# Fitting a minibinder to a gammaproteobacterial DUF2147 protein

The surface covered by this binder was a set of β-strands, mixing hydrophobic and charged side chains, and an adjoining, largely nonpolar loop. It belonged to a DUF2147 domain-containing protein from Gammaproteobacteria. The 94-residue minibinder laid its N-terminal tail across the strands and its first and third helices against the loop. Nothing here was made or assayed: all structures and outcomes were computed.

Target sequence: MKGLQQVLGVSALVTGMLFSAQASAEPVGLWNTEDNQGQVQVSPCGDKLCGELVWLAEPLAADGQPKRDQHNPDESLRDRPVEGLRILWDMQSAGDGKTWENGKVYDPESGKTYQGKMTLDGADVLKLRGFVGAPIFGRTSTWTRADSPGTAR

Starting binder: FHFPPPFKNDQDAQIFAQIFNKHAPEILKMIKLVDLGLDNDLDDDDDLDDLLNDALPDEEKQYRKGLRVLRKLIKKYPQHADDFKKMYKIKKRR

Computed backbone of the complex, before any changes:
Amino acid sequence: MKGLQQVLGVSALVTGMLFSAQASAEPVGLWNTEDNQGQVQVSPCGDKLCGELVWLAEPLAADGQPKRDQHNPDESLRDRPVEGLRILWDMQSAGDGKTWENGKVYDPESGKTYQGKMTLDGADVLKLRGFVGAPIFGRTSTWTRADSPGTAR
Amino acid sequence: FHFPPPFKNDQDAQIFAQIFNKHAPEILKMIKLVDLGLDNDLDDDDDLDDLLNDALPDEEKQYRKGLRVLRKLIKKYPQHADDFKKMYKIKKRR
């Protein structure tokens, strides 16, 4: 009842081949874990990259409460929720456009933190290697890019 | 969410990390020689041939390189041999 909505009928013919400029393949975004039990949001944290576990396929413990970080070696941290937890940090670009290194990865199921590096294999596959000492003493978890939260099925 | 442990049965990764940090320059040099295939002392020729086999999956190649480095670490640092052996609970796979 207030005001007239004026609809300007502007026909804009967008005739264009959008030649994309270079697209930097970037690990920023949402990723399904290899086991599809979680999704990790990778984002900048200062001049490095971090990752938070923003979705769990099974978010509740047997008592119906949110899963807690119960295996953390620091007892004062054990009551914090697993969902939302920062599990990647300090991931530093190697300068080659596809590798980030010198980071850490935390596994809340075991309570263990590993050294980490991650490598893009195309735009939609992120290979995260957790290791002790050097990457050769490690294992790779292969993550796939997700479109939106809660779609990992 | 579970990230598989870097060593298949390793529950002592912290002990290995401490040993690694103590000797890091020498261990990193050894790893580099293994990566380049320049570490051959003839005792492990069959393992080296397996590492050069392009048909092996990449994760298996990395695992076999890790075992090769670990065997050299046991020889070089015998005082840590028991700790190194725990990390890969070596029951033969083949």
């Amino acid at each position: 009842m207030k005001g007239l909505q004026q609809v300007l009928g502007v026909s804009a013919l967008v005739t264009g081949m959008l030649f994309s400029a270079q697209a930097s393949a970037e690990p920023v975004g949402l990723w399904n874990t290899e086991d599809n039990q979680g999704q990790v949001q990778v984002s900048p944290c200062g001049d490095k990259l971090c990752g938070e576990l923003v979705w769990l396929a099974e978010p509740l413990a047997a008592d119906g409460q949110p899963k807690r970080d119960q295996h953390n070696p620091d007892e004062s941290l054990r009551d914090r929720p697993v969902e939302g937890l920062r599990i990647l940090w300090d991931m530093q670009s190697a300068g080659d456009g596809k590798t980030w290194e010198n980071g850490k990865v935390y596994d809340p199921e075991s309570g263990k933190t590993y050294q980490g590096k991650m490598t893009l294999d195309g735009a939609d596959v992120l290979k995260l290697r957790g290791f002790v000492g050097a990457p050769i003493f490690g294992r790779t978890s292969t993550w796939t890019r997700a479109d939106s939260p809660g779609t990992a099925r | 969410f579970h990230f598989p442990p870097p060593f298949k049965n390793d529950q002592d990764a912290q002990i290995f990390a401490q040993i690694f940090n103590k000797h890091a320059p020498e261990i990193l040099k050894m790893i580099k020689l293994v990566d380049l295939g320049l570490d051959n002392d003839l005792d492990d020729d069959d393992d080296l041939d397996d590492l050069l086999n392009d048909a092996l999956p990449d994760e298996e190649k990395q695992y076999r390189k890790g075992l090769r480095v670990l065997r050299k670490l046991i020889k070089k640092y015998p005082q840590h041999a028991d700790d190194f052996k725990k990390m890969y609970k070596i029951k033969k796979r083949r």

Each trial was compared with the template, meaning the best design up to that point.

## Helix 1 and the N-terminal tail

Trial 1 changed Leu28 to Tyr in helix 1, and the ranking held level. The leucine had only grazed target Ala134, whereas the tyrosine hydrogen-bonded to the backbone of target Gly133. A bond at the rim may do little more than replace one with water.

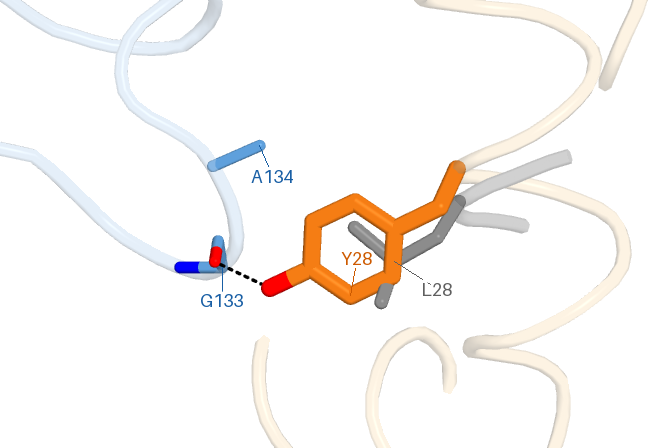
Leu28 to Tyr near target Gly133 and Ala134, with the old side chain gray, the new one orange and target residues blue. Throughout, dashed lines are the polar contacts of just the one model drawn; the text counts only contacts that most of the models share.

Trial 2 paired Phe1 to Ser with Pro6 to Phe in the tail, leaving predicted binding essentially unchanged. Phe1 had rested against target Thr33, Leu53, Ile87, Pro108 and Trp143, of which serine kept only Thr33. Pro6 had touched target Tyr114, Phe137 and Gly138, while Phe6 met just Phe137. The contacts did not explain why so much lost packing cost nothing.

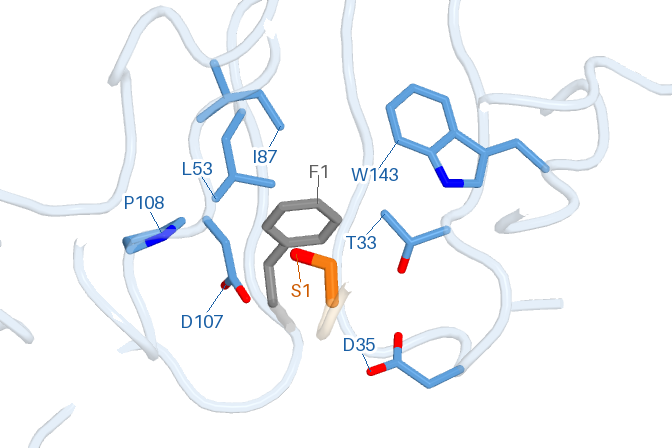
Phe1 to Ser, with target residues including Thr33, Leu53, Ile87 and Trp143.

With Phe20 to Met in helix 1 and Tyr88 to Phe in helix 4, trial 3 ranked far lower. Phe20 had covered Gly133, Ala134 and Phe137 of the target loop, and Tyr88 had no consistent target contact. The variant could not be placed reliably. Losing a flat ring against the loop was a plausible cause, although the substitutions were not separated.

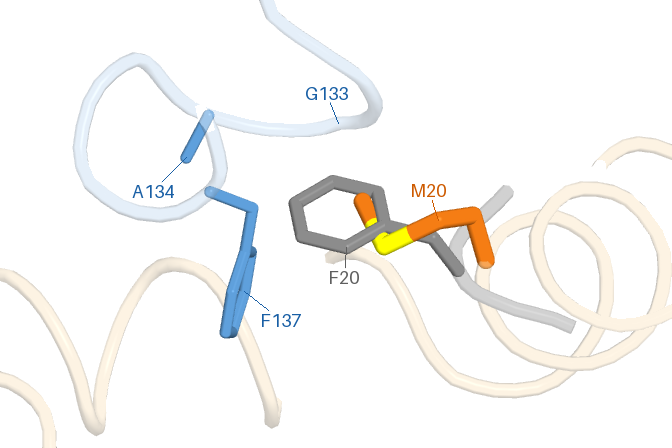
Phe20 to Met, overlaid on the template's pose beside target Gly133, Ala134 and Phe137.

## Helix 3 and the target's arginines

In trial 4, Glu59 to Gln weakened the modelled interaction. The glutamate had formed salt bridges with target Arg129 and Arg139. Glutamine still lay against Arg139 and Thr140 and hydrogen-bonded to the Thr140 backbone, but it could not pair with a charge. Since the side chains are similar in size, the negative charge was probably what mattered.

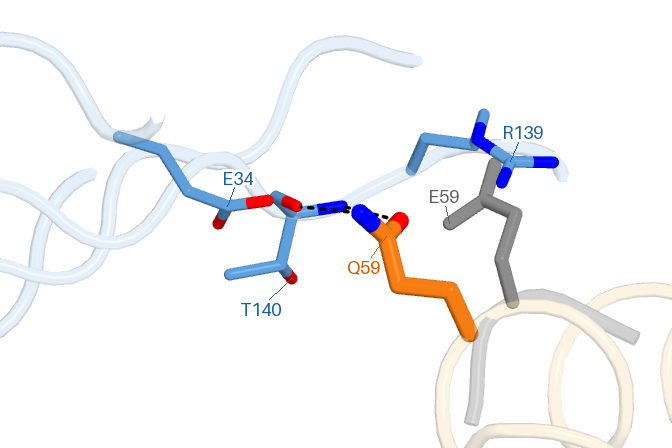
Glu59 to Gln near target Arg139 and Thr140, with the earlier binder overlaid on the new pose.

## The tail across the strands

Trial 5, Phe1 to Lys with Phe7 to Met, underperformed in silico. Lys1 left the hydrophobic patch around target Ile87 and Trp143 for target Asp35. Met7 gave up the phenylalanine's contact with target Val132 and only brushed Tyr114. Binder His2 and Phe3 also lost their hydrogen bonds to target Asp107, suggesting that one or both substitutions had loosened the tail.

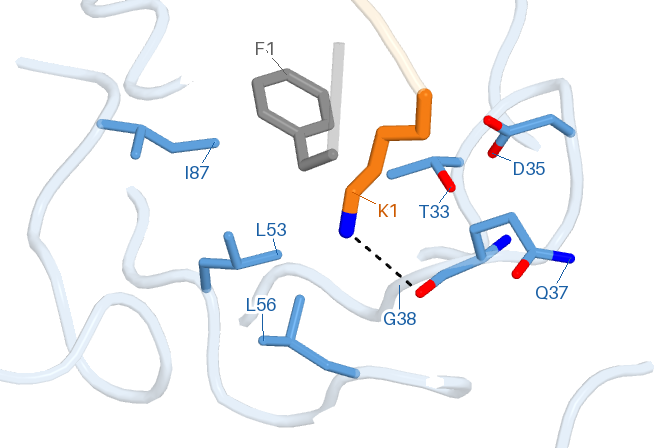
Phe1 to Lys, with target residues including Thr33, Asp35, Leu53 and Ile87.

Pro6 to Ile, in trial 6, was predicted to bind better and entered the template. Isoleucine kept target Tyr114 and Gly138, released Phe137, and reached Phe131 and Arg139. Its branched side chain probably filled this spot between aromatic residues better than proline's compact ring. Binder Phe1 shifted too, gaining a backbone hydrogen bond to target Glu109.

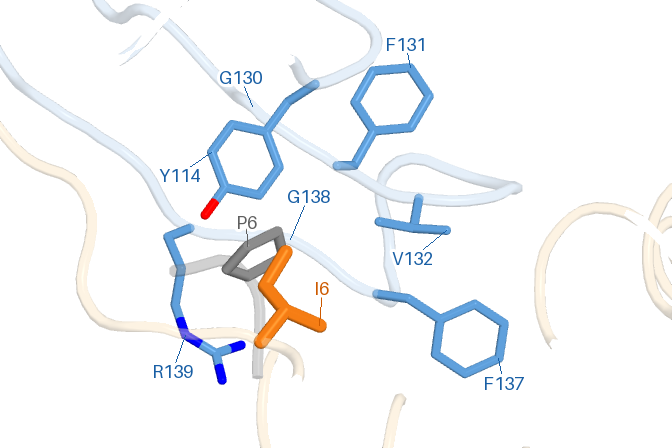
Pro6 to Ile among target Tyr114, Phe131, Phe137, Gly138 and Arg139.

Trial 7 tried Phe1 to Pro and ranked about the same. Proline retained target Ile87 and Trp143 but dropped Thr33, Val105, Asp107, Leu128 and the bond to Glu109. As the serine variant had hinted, the first residue apparently did not need a large aromatic ring.

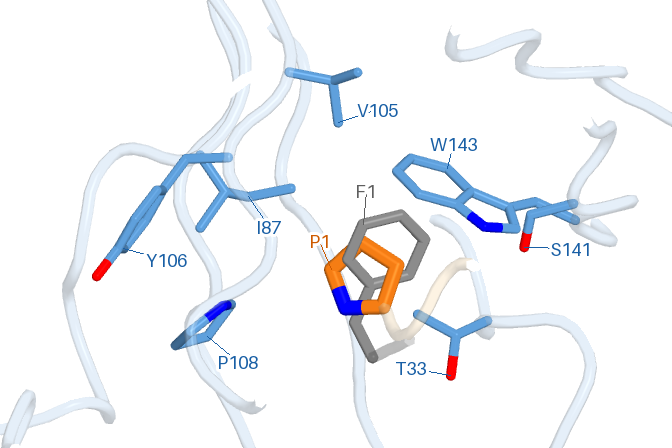
Phe1 to Pro, with target residues including Thr33, Ile87 and Trp143.

Pro5 to Ala and Lys8 to Ser, combined in trial 8, were expected to leave affinity much as it was. Residue 5 hydrogen-bonded to target Arg139 through its backbone, which alanine did equally well. Residue 8 merely skimmed target Lys112 in either form, so neither side chain seemed to contribute much.

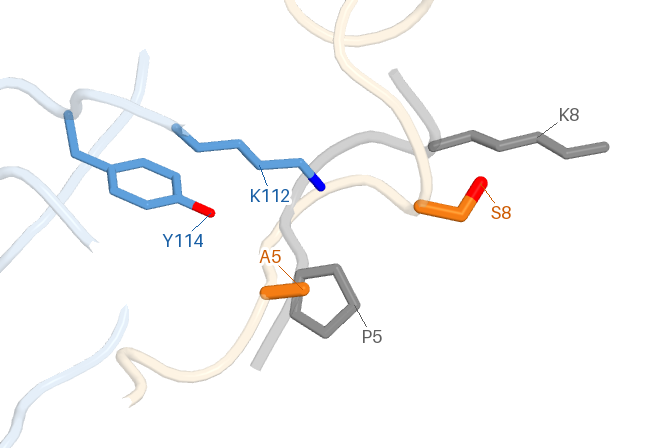
Pro5 to Ala and Lys8 to Ser, with target Lys112 and Tyr114.

Trial 9 made Ile6 to Pro and Asn9 to Thr, and the design ranked lower. Proline held target Tyr114 and Gly138 but lost Phe131 and Arg139. Residue 9 went from a glancing touch on target Lys112 to no lasting contact. Given trial 6, removing the isoleucine was the likelier cause.

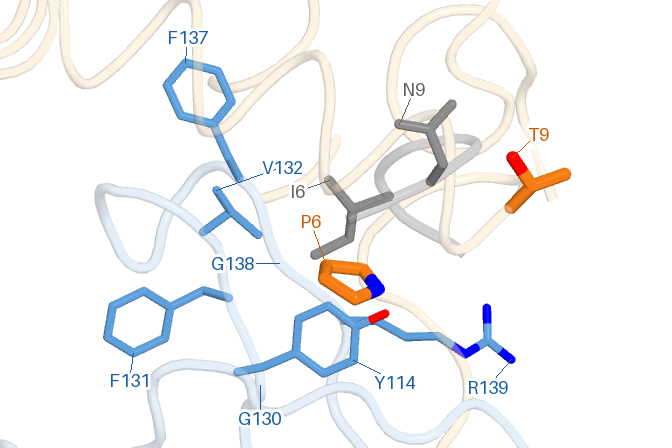
Ile6 to Pro and Asn9 to Thr, with target residues including Tyr114, Phe131, Gly138 and Arg139.

## Helix 1 along the target loop

Trial 10 introduced Ala13 to Glu and Ala17 to Tyr, outperformed the template in silico and replaced it. Both alanines had scarcely reached target Val132, and both longer side chains packed against it. Glu13 also formed a salt bridge with target Lys112, while Tyr17 hydrogen-bonded to target Gln115. Each seemed to offer a suitable polar tip and added packing, but this trial could not divide the credit.

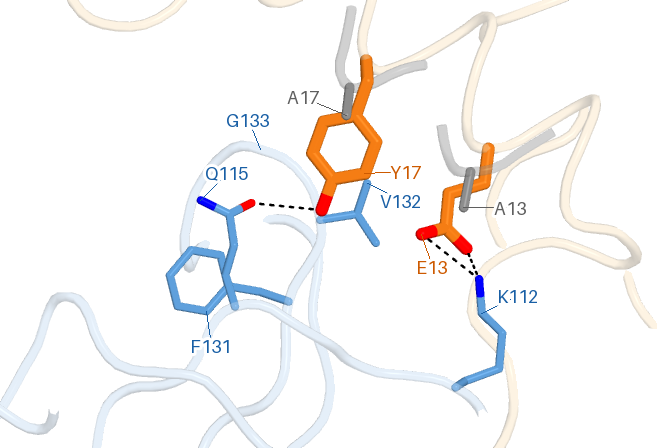
Ala13 to Glu and Ala17 to Tyr near target Lys112, Gln115 and Val132.

After Tyr17 to Trp and Phe20 to Leu in trial 11, the modelled interaction was much weaker. Trp17 lay on target Val132 and Gly133 but lacked the bond to Gln115. Leu20 barely reached Gly133, where phenylalanine had covered both Gly133 and Ala134. Such small residues leave backbone exposed, which a flat ring may cover better than leucine, though the bulky tryptophan could also have contributed.

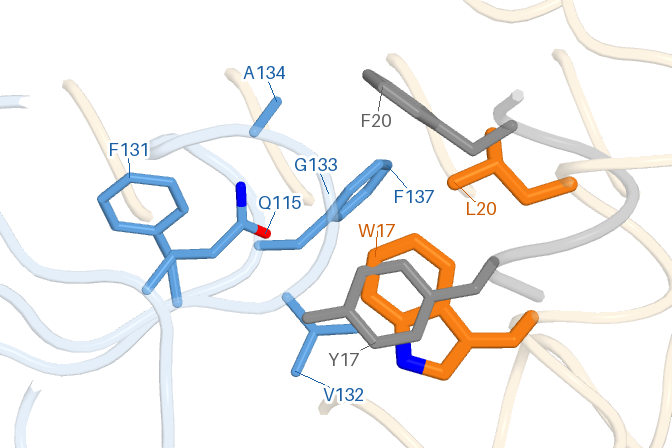
Tyr17 to Trp and Phe20 to Leu beside target Gln115, Val132, Gly133 and Ala134.

Trial 12 combined Phe16 to Leu with Phe20 to Tyr and was predicted to bind far worse. Phe16 had rested on target Val132 and Phe137, and Phe20 on Gly133 and Ala134. No dependable binding arrangement emerged for the variant. Losing one ring, adding a hydroxyl to the other, or both may have spoiled this nonpolar fit.

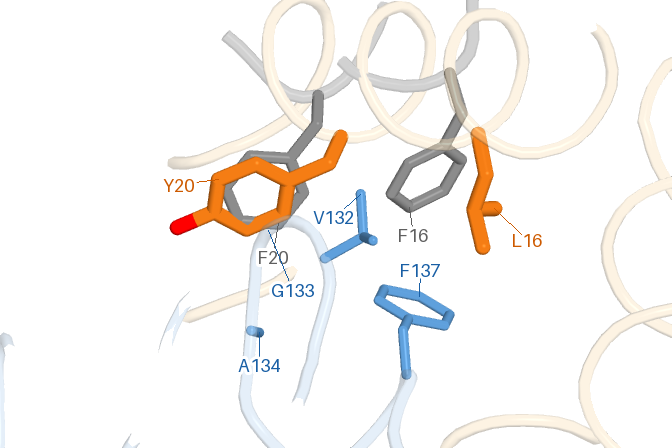
Phe16 to Leu and Phe20 to Tyr, with target Val132, Gly133, Ala134 and Phe137.

## The interface margins and the helix 1 face

Ala55 to Ile in helix 2 and Lys91 to Thr in helix 4 ranked higher in trial 13, and both joined the template. Neither position touched the target consistently, before or after. Elsewhere, binder His2 gained a backbone hydrogen bond to target Asp35, and binder Arg94 bonded to the target Gly138 backbone, despite approaching the like charge of Arg139. The effect was presumably indirect, and the contacts did not establish its cause.

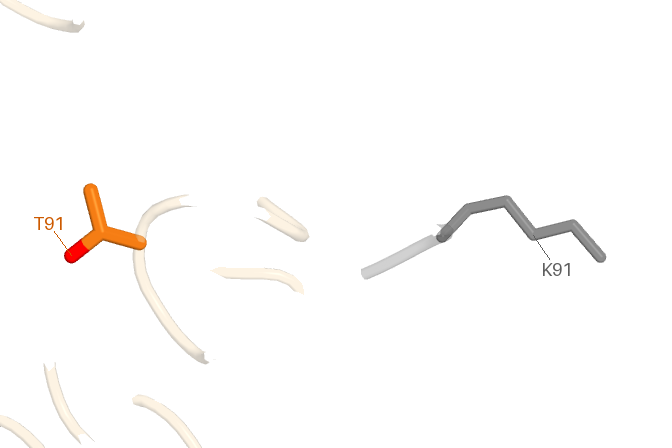
Lys91 to Thr, with the earlier binder overlaid on the new pose and no target residue close enough to draw.

Trial 14, Tyr17 to Ser with Leu48 to Asp, made no appreciable difference in silico. In this template Tyr17 lay against target Val132 and Gly133, whereas serine hardly touched Val132. Residue 48, in helix 2, had no regular target contact either way. The tyrosine thus looked dispensable, pointing indirectly to Glu13 as the more useful substitution of trial 10.

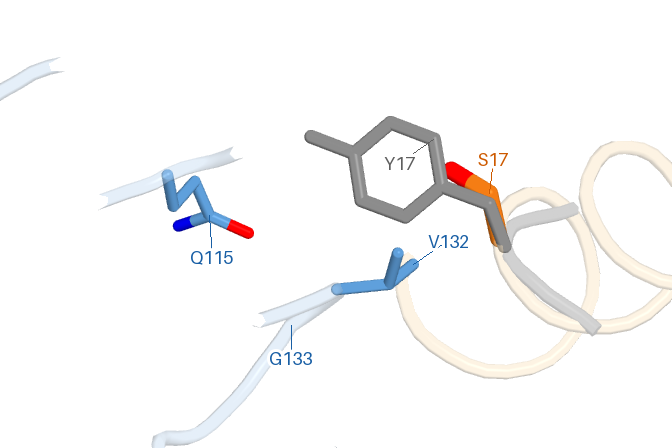
Tyr17 to Ser near target Gln115, Val132 and Gly133.

In trial 15, Phe16 to Tyr was expected to reduce affinity. Either ring packed against target Phe137, but binder Glu13 lost its contact with target Val132. The added hydroxyl may have been hard to accommodate in these nonpolar surroundings.

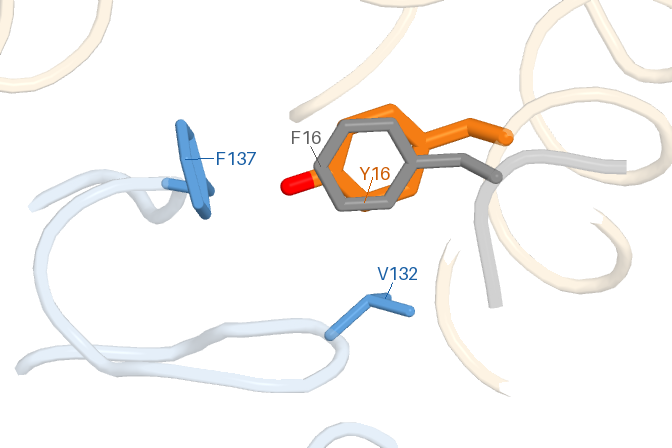
Phe16 to Tyr beside target Val132 and Phe137.

## What the target wants from a binder

The best design came from trial 13 and carried Ile6, Glu13, Tyr17, Ile55 and Thr91. It ranked far higher than the start, with a confidently predicted interface.

Final binder: FHFPPIFKNDQDEQIFYQIFNKHAPEILKMIKLVDLGLDNDLDDDDDLDDLLNDILPDEEKQYRKGLRVLRKLIKKYPQHADDFKKMYKITKRR

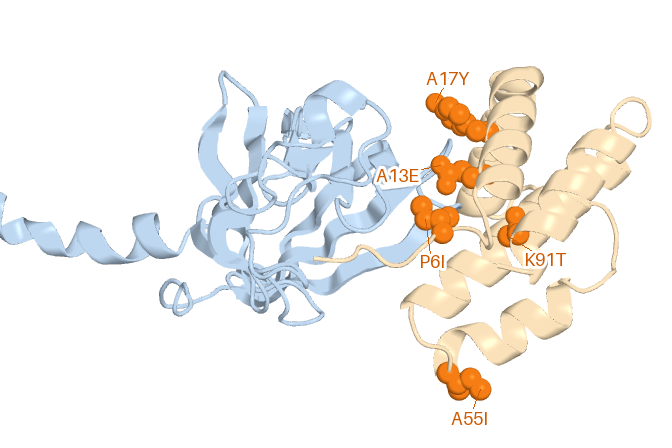
The final complex, with the target pale blue, the binder pale orange and side chains that differ from the start as orange spheres.

The predictions favored nonpolar cover for the target loop from Val132 to Phe137, with phenylalanine at binder positions 16 and 20. Every variant replacing Phe20 ranked far lower, though each carried a second substitution. In the tail, they favored isoleucine at position 6, against target Tyr114 and Phe131. Binder Phe3 also packed extensively on the strands but was never varied.

Around this hydrophobic center, the predictions favored acids facing the target's basic residues: Glu59 by Arg129 and Arg139 and, less certainly, Glu13 by Lys112. Binder positions 1, 5, 8, 17 and 28 accepted some changes without penalty. The changes to avoid, by these computations, were neutralizing Glu59, returning proline to position 6, adding a hydroxyl to Phe16, replacing Phe20, and combining Lys1 with Met7.